The target is a DUF3168 domain-containing protein, and the binder is a nanobody whose residues are numbered straight along the chain shown.

Target sequence: MWYSALDYLKKQLETALEVKTFIGIKRPPNTKDYPFIALTPVEFYETEDKKIMKVSMPFGIVSKSNDPAEGTHELLNFLSKIEKILDNNQRFEHFQIEEEKFSIHDLNIREPYYSMEFIFLISAPKLPPALEE
Starting nanobody, our first parent: QVQLQESGGGLVQAGGSLRLSCAGSGRTFGILYMAWFRQAPGKEREFVSSINSKSGRTVYRDSVKGRFTIARDNAANAVYLQMNSLKPEDTAVYYCAAFLEDETGFYWGQGTQVTVSS

Here is the predicted structure of the unmutated complex.
Amino acid sequence: MWYSALDYLKKQLETALEVKTFIGIKRPPNTKDYPFIALTPVEFYETEDKKIMKVSMPFGIVSKSNDPAEGTHELLNFLSKIEKILDNNQRFEHFQIEEEKFSIHDLNIREPYYSMEFIFLISAPKLPPALEE
Amino acid sequence: QVQLQESGGGLVQAGGSLRLSCAGSGRTFGILYMAWFRQAPGKEREFVSSINSKSGRTVYRDSVKGRFTIARDNAANAVYLQMNSLKPEDTAVYYCAAFLEDETGFYWGQGTQVTVSS
């Protein structure tokens, strides 16, 4: 169930960005695997009406520039492309990406490798109670 | 094109607060992010914070997270950086930047000096 949500997003990201997208990795990939995206579930919980999967999405690029400000720009531009893909896929099957605010953690610069982590939520409805008359 | 003007810098003692403002003028459509960078003497310009123009999602450098807050005023076409609990290591020239969709590079302001004394 939840895996199909991750697999769908993996396919959308790989098709649009042509970047390796990993599911469920716990450590950053080797630098040879840059550029990359990863989709790793980190928490599951429920609200009154929804089931929630919190997804960690670290991603990384190789900068074309020796200027750290330009490398950061390249990373933020890549983030904006990821955000556009998520925005265009807010609902698929019975899943929904929540528009809730997320902190982006760990802006990491090891020239020429730039990475950060985006965290978002995927929701699914709880099974409705049996239809009552 | 886009013109950016920073304000609100100054001299403050450690533990104090400042609020930087960045006003955008000219052609402002298509801006994806507005951001703050800073540069201390003898160091490279480093990222501080950004805000996505459409979603409002924010990014912070780890060393400022929890102390600095970036915000956007949609009506004023401006971005602000509220800086609390300032430390001497925050001393730098702070630059506002704007990134346009599907363009290379970004537009810079002229910078505003922030000096935090111990």

No laboratory measurement supports anything below: the structures and the binding verdicts alike are computed predictions.

Problem: Four mutations enter the parent together: Y33D in CDR1, S50K and T58V in CDR2, and F106W in CDR3. In the parent, Y33 rests against the target's S80 and hydrogen-bonds to its E83. S50 just reaches L76, T58 just reaches F102 and I104, and F106 lies against H73. What is the predicted binding verdict?

Solution: Unfavorable: much weaker predicted binding, so the parent stays. The model finds no reliable placement for this variant, so there are no new contacts to read. One likely contributor is D33, which would bring a negative charge towards E83, itself negative.

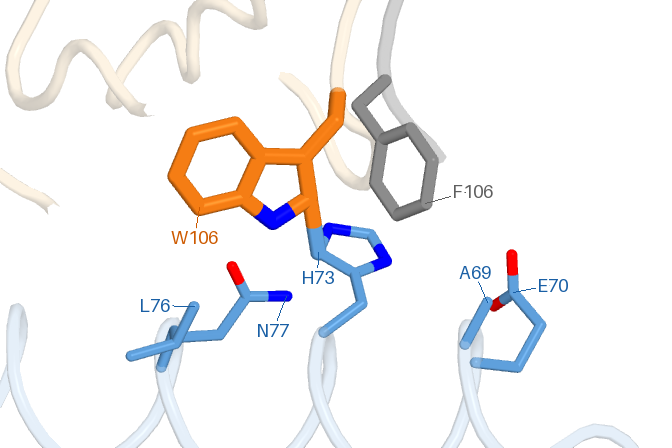
Close-up of F106W, with the old side chain in gray, the new one in orange and target residues A69, E70, H73, L76 and N77 in blue. These views use one predicted model apiece and draw its polar contacts as dashes; the text follows the consensus of the predictions, so the two can differ.

Problem: Now take L32N and Y33V in CDR1 with N52V and T58E in CDR2. The parent's L32 sits against S80, Y33 touches S80 and hydrogen-bonds to E83, N52 also hydrogen-bonds to E83, and T58 grazes F102 and I104. Is this set tolerated without loss of predicted affinity?

Solution: No, much of the predicted affinity is lost, and the parent stays. Again the modelled pose is unreliable. Valine has no polar side-chain group, so Y33V and N52V probably cost both hydrogen bonds to E83.

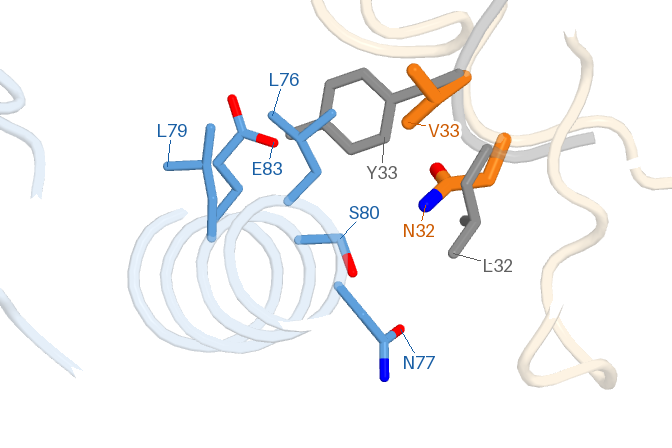
Close-up of Y33V and L32N, laid onto the earlier design's pose, with target residues L76, N77, L79, S80 and E83.

Problem: The next variant carries S53P and R57F in CDR2, and E101D and F106L in CDR3. R57 forms salt bridges with E83 and D87 and lies along F118, while F106 contacts H73. S53 and E101 have no steady contact with the target. True or false: compared with the parent, this changes predicted binding very little?

Solution: False; predicted binding deteriorates badly, and the parent is kept. No trustworthy pose emerges. Phenylalanine carries no charge, so R57F likely gives up the attraction to E83 and D87.

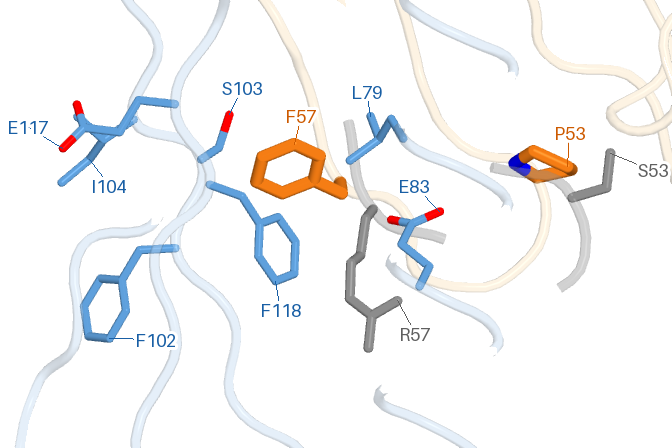
Close-up of R57F and S53P, with target residues L79, E83, F102, S103, I104, E117 and F118.

Problem: Consider Y33T in CDR1, G56S in CDR2, and E103I and F106Y in CDR3. Y33 contacts S80 and E83, E103 only brushes H73, F106 lies against H73, and G56 touches nothing steadily. What is the predicted verdict?

Solution: Unfavorable: much weaker predicted binding, with no dependable pose. The parent remains. Threonine is far smaller than tyrosine, so T33 probably cannot fill the same space beside S80 and E83.

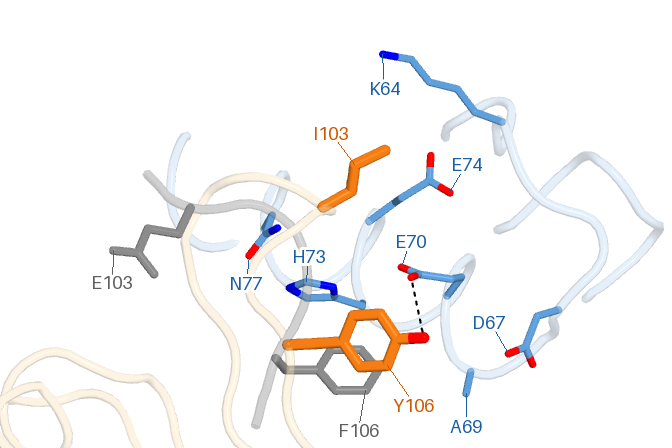
Close-up of F106Y and E103I, with target residues K64, D67, A69, E70, H73, E74 and N77.

Problem: Two CDR2 mutations, G56Q and R57H, join two in CDR3, T104L and G105F. R57 holds E83 and D87 by salt bridges and also meets F118. G105 comes only marginally close to H73, and G56 and T104 make no steady contact. Can the parent absorb all this without losing predicted affinity?

Solution: No, the predicted loss is large, and the parent stays. The model cannot place the variant with confidence. Histidine is shorter than arginine and usually mostly uncharged, so it is likely a poorer partner for the two acids.

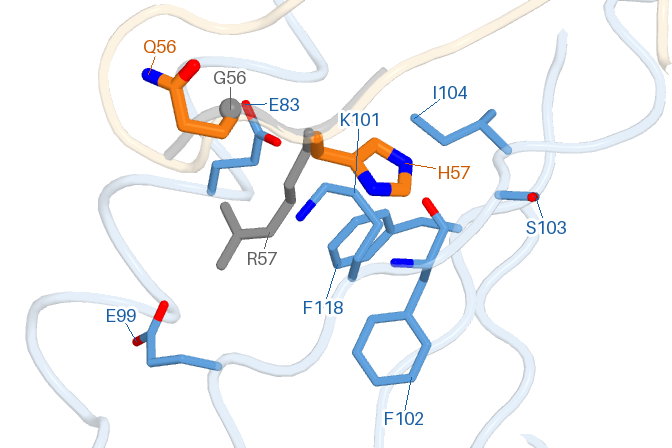
Close-up of R57H and G56Q, laid onto the earlier design's pose, with target residues E83, E99, K101, F102, S103, I104 and F118.

Problem: Here are Y33Q in CDR1, G56L and T58N in CDR2, and F106Y in CDR3. Y33 touches S80 and hydrogen-bonds to E83, T58 skims F102 and I104, F106 meets H73, and G56 has no steady partner. True or false: predicted binding hardly changes from the parent?

Solution: False; it becomes far weaker by prediction, and the parent is retained. With no reliable pose and four mutations at once, the contacts do not say which one matters.

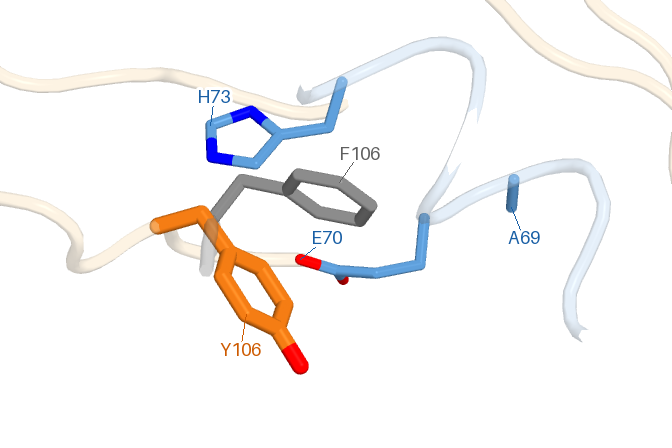
Close-up of F106Y, laid onto the earlier design's pose, with target residues A69, E70 and H73.

Problem: This variant combines L32K in CDR1 with F99G, T104D and F106M in CDR3. L32 rests on S80, F99 covers H73 and L76, F106 lies against H73, and T104 has no steady contact. What is the predicted verdict?

Solution: Indifferent: no real change is predicted, so the parent stays. K32 keeps S80 and gains a hydrogen bond to N77, M106 still meets H73, and D104's backbone hydrogen-bonds to H73. G99 barely reaches H73. Y33 swaps S80 and E83 for H73 and L76, perhaps because removing the bulky F99 leaves it room.

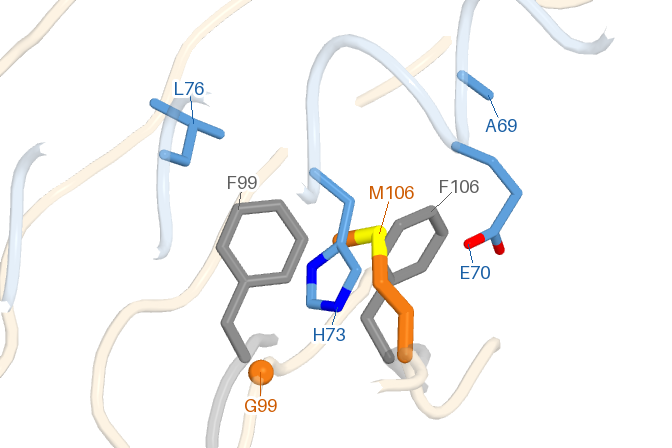
Close-up of F106M and F99G, with target residues A69, E70, H73 and L76.

Problem: Keep F99G and T104D, but pair them with N52L and S55R in CDR2. The parent still has N52 hydrogen-bonded to E83, S55 only just near E83, F99 against H73 and L76, and T104 without steady contact. Is predicted affinity preserved?

Solution: Yes, and it improves by a large margin; all four mutations carry forward in a new parent. L52 contacts L79 and E83, while R55 forms salt bridges with D87 and E99. Y33 again turns to H73, and positions 99 and 104 touch nothing steadily. The likeliest gain is R55's positive charge among acidic residues, though the four mutations arrived together.

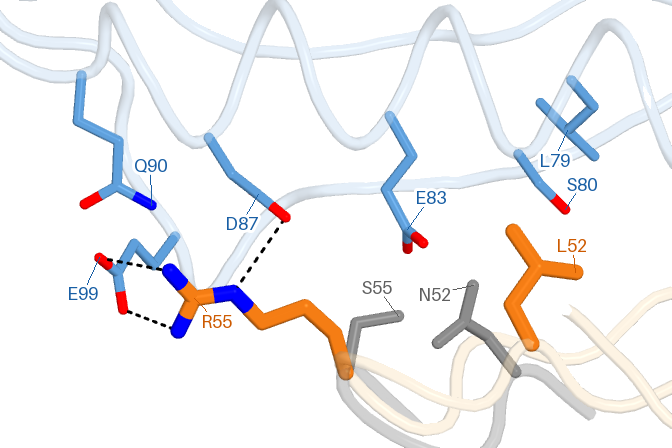
Close-up of S55R and N52L, with target residues L79, S80, E83, D87, Q90 and E99.

Problem: Into the new parent go G30S and L32K in CDR1, R57K in CDR2 and F106L in CDR3. L32 sits on S80, R57 bridges to E83 and D87 and touches F102 and F118, F106 meets H73 and E74, and G30 is free of steady contact. True or false: this alters predicted binding very little?

Solution: False; predicted binding falls steeply, and the parent stays. No confident placement is found. K57 keeps the positive charge and K32 was accommodated earlier, so the contacts offer no clear explanation.

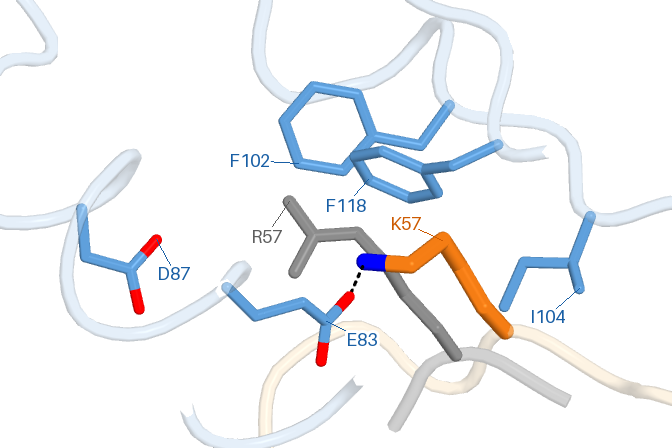
Close-up of R57K, with target residues E83, D87, F102, I104 and F118.

Problem: Next come Y33L in CDR1, S50Y in CDR2, and E101S and D104W in CDR3. Y33 hydrogen-bonds to H73, both side chain and backbone, and lies against H73, L76 and N77. S50 touches L76, E101 forms a salt bridge with K84, and D104 has no steady contact. What is the predicted verdict?

Solution: Unfavorable: far weaker predicted binding, no reliable pose, and no change of parent. Leucine cannot hydrogen-bond through its side chain and serine has no charge, so the links to H73 and K84 are probably lost.

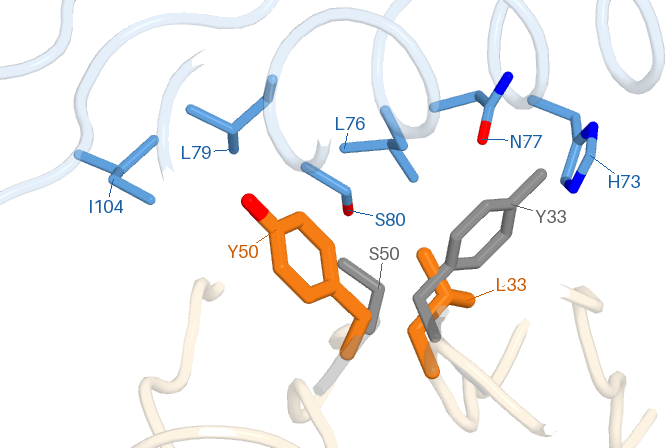
Close-up of Y33L and S50Y, with target residues H73, L76, N77, L79, S80 and I104.

Problem: Try Y33W in CDR1, L52I and T58I in CDR2, and G99F in CDR3, which restores the starting residue there. Y33 holds H73 and borders L76 and N77, L52 contacts L79 and E83, T58 grazes I104, and G99 touches nothing steadily. Is predicted affinity maintained?

Solution: No, it drops sharply in the model, and the parent stays. The pose is again unreliable. Two much larger side chains, W33 and F99, may crowd this region.

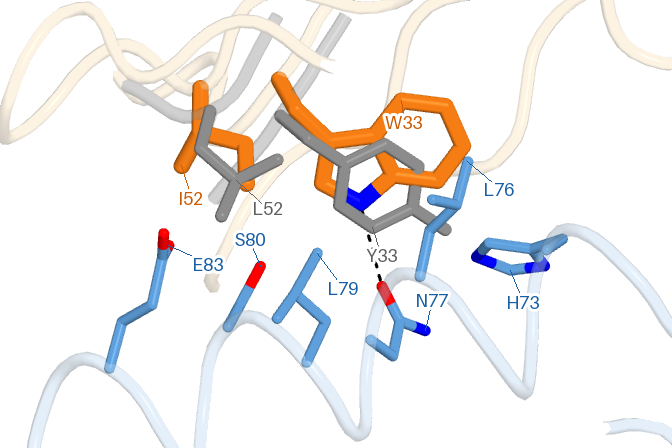
Close-up of Y33W and L52I, with target residues H73, L76, N77, L79, S80 and E83.

Problem: This variant has F29S in CDR1, L52I and R55S in CDR2, and G99V in CDR3. L52 meets L79 and E83, and R55 bridges to D87 and E99 while also touching E83. F29 and G99 make no steady contact. True or false: predicted binding stays about the same?

Solution: False; a large predicted loss, and the parent is kept. No pose can be trusted. Serine is small and uncharged, so R55S likely forfeits the salt bridges.

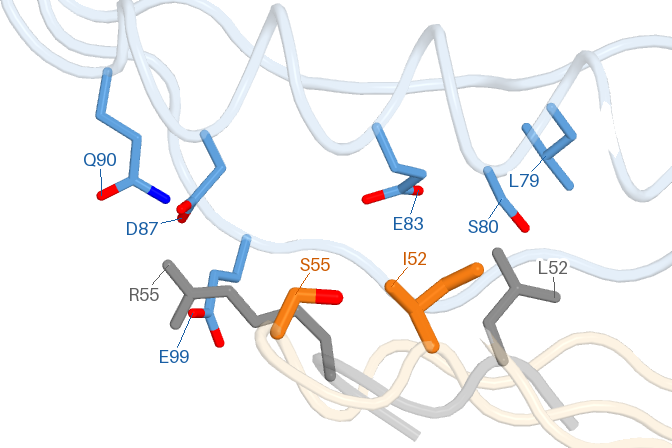
Close-up of R55S and L52I, with target residues L79, S80, E83, D87, Q90 and E99.

Problem: Consider A35K in CDR1, L52R and R57Y in CDR2, and E101W in CDR3. A35 just reaches L76, L52 contacts L79 and E83, R57 bridges to E83 and D87 beside F102 and F118, and E101 bridges to K84. What is the predicted verdict?

Solution: Unfavorable: much weaker predicted binding without a dependable pose; the parent stands. R57Y and E101W both remove charges that were paired with the target, a plausible part of the loss.

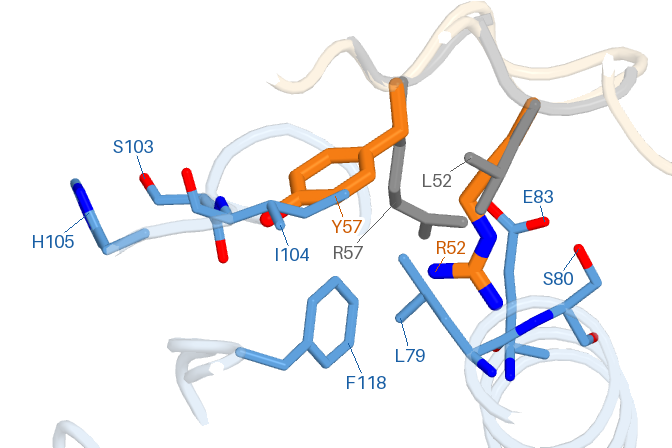
Close-up of L52R and R57Y, laid onto the earlier design's pose, with target residues L79, S80, E83, S103, I104, H105 and F118.

Problem: L52N and R55S return two CDR2 positions to their starting residues, joined by S53P in CDR2 and D104T in CDR3, the latter also a return. L52 touches L79 and E83, R55 bridges to D87 and E99, and S53 and D104 have no steady contact. Does predicted affinity survive?

Solution: No, it is plainly reduced, though not drastically, and the parent stays. This time the contacts are readable: N52 hydrogen-bonds to E83, but S55 scarcely meets E83 and D87. Losing R55's charge is the likely main cost, though it is not isolated.

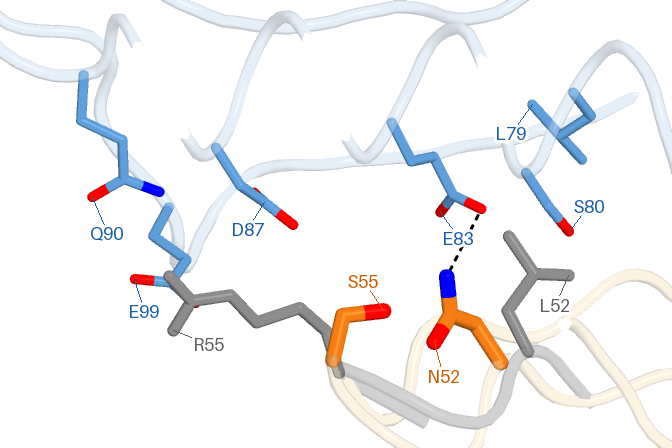
Close-up of R55S and L52N, with target residues L79, S80, E83, D87, Q90 and E99.

Problem: Now L32K in CDR1 joins S53W, R57L and V59I in CDR2. L32 sits on S80, R57 bridges to E83 and D87 and borders F102 and F118, V59 touches I104 and M116, and S53 has no steady contact. True or false: predicted binding barely moves?

Solution: False; it plainly improves by prediction, and all four mutations pass into a new parent. K32 keeps S80 and hydrogen-bonds to N77. L57 lies against F102 and I104, I59 adds L79, and W53 finds no steady partner. R55 now bridges to E83 too, which may explain why R57's charge can be spared.

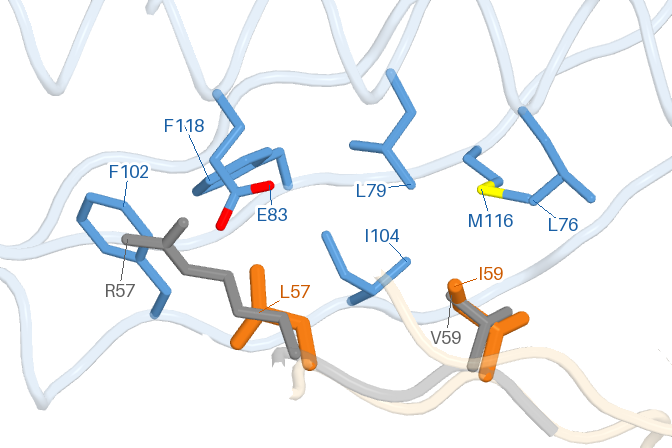
Close-up of R57L and V59I, with target residues L76, L79, E83, F102, I104 and M116, and F118.

Problem: Take F29S in CDR1, R55S and L57R in CDR2, and F106L in CDR3. R55 bridges to E83, D87 and E99 and touches F102, L57 meets F102 and I104, F106 meets E70 and H73, and F29 lacks steady contact. What is the predicted verdict?

Solution: Unfavorable: far weaker predicted binding, and the parent stays. S55 hydrogen-bonds to E83, R57 bridges to E83 and touches F102 and F118, and L106 keeps only H73. R57 probably does not replace R55's links to D87 and E99, but the contacts alone hardly account for so large a drop.

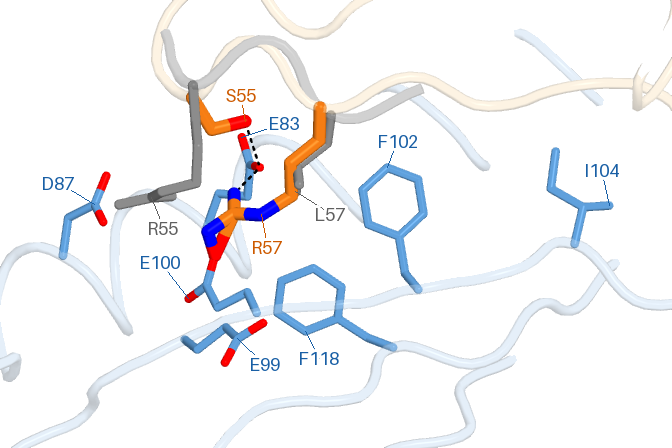
Close-up of L57R and R55S, with target residues E83, D87, E99, E100, F102, I104 and F118.

Problem: Finally for this parent, Y33V in CDR1, L52I and R55Q in CDR2, and F106Y in CDR3. Y33 hydrogen-bonds to H73 and N77, L52 touches L79, R55 bridges to E83, D87 and E99, and F106 meets E70 and H73. Is predicted affinity retained?

Solution: No, a large predicted loss, with no reliable pose; the parent stays. Glutamine is uncharged, so Q55 likely cannot replace the three salt bridges.

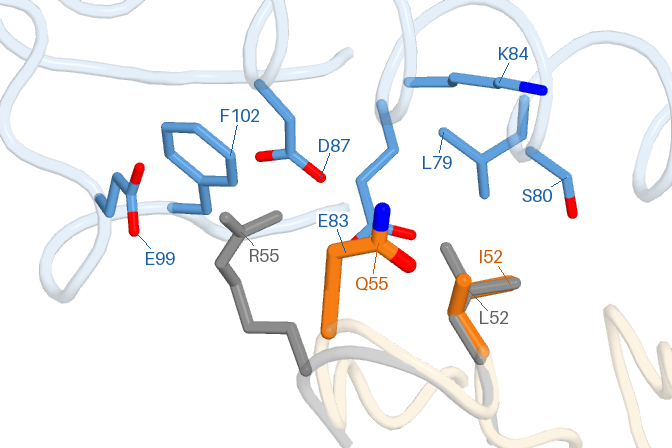
Close-up of R55Q and L52I, laid onto the earlier design's pose, with target residues L79, S80, E83, K84, D87, E99 and F102.

The overall best is therefore the parent still standing, predicted to bind far better than the start. It carries L32K, N52L, S53W, S55R, R57L, V59I, F99G and T104D.

Final nanobody: QVQLQESGGGLVQAGGSLRLSCAGSGRTFGIKYMAWFRQAPGKEREFVSSILWKRGLTIYRDSVKGRFTIARDNAANAVYLQMNSLKPEDTAVYYCAAGLEDEDGFYWGQGTQVTVSS

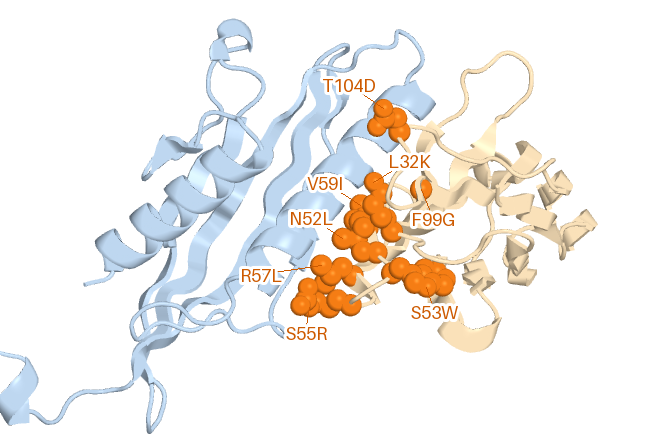
The whole final complex, with the target in pale blue, the binder in pale orange and the side chains that differ from the start as orange spheres.

What does this target want from a binder? The predictions favor a positive charge at position 55, facing the target's E83, D87 and E99. Arginine arrives with the largest gain, and every variant that replaces it with serine or glutamine fares worse, though never as a lone mutation.

Around that charge they favor greasy side chains: L52 against L79, L57 against F102 and I104, and I59 against L79, I104 and M116. Position 57 depends on its surroundings: arginine serves the start, while leucine suits the design in which R55 reaches E83.

At 33, keep tyrosine, which can both hydrogen-bond and lie against H73, L76 and N77. Each substitute tried there belongs to a variant with a large predicted loss. At 32, lysine can reach N77 while keeping S80. At 106, phenylalanine is the safe choice; methionine appears in a neutral variant, while tryptophan, tyrosine and leucine appear only in losing ones.

Avoid giving up R55, and be wary of bulk at 99, where glycine accompanies both gains in the final design's history. Leave G56 alone too: it makes no steady contact, yet all three variants that change it are predicted to be far weaker. Because mutations always came in fours, treat each of these as a lead to test singly, not a settled rule.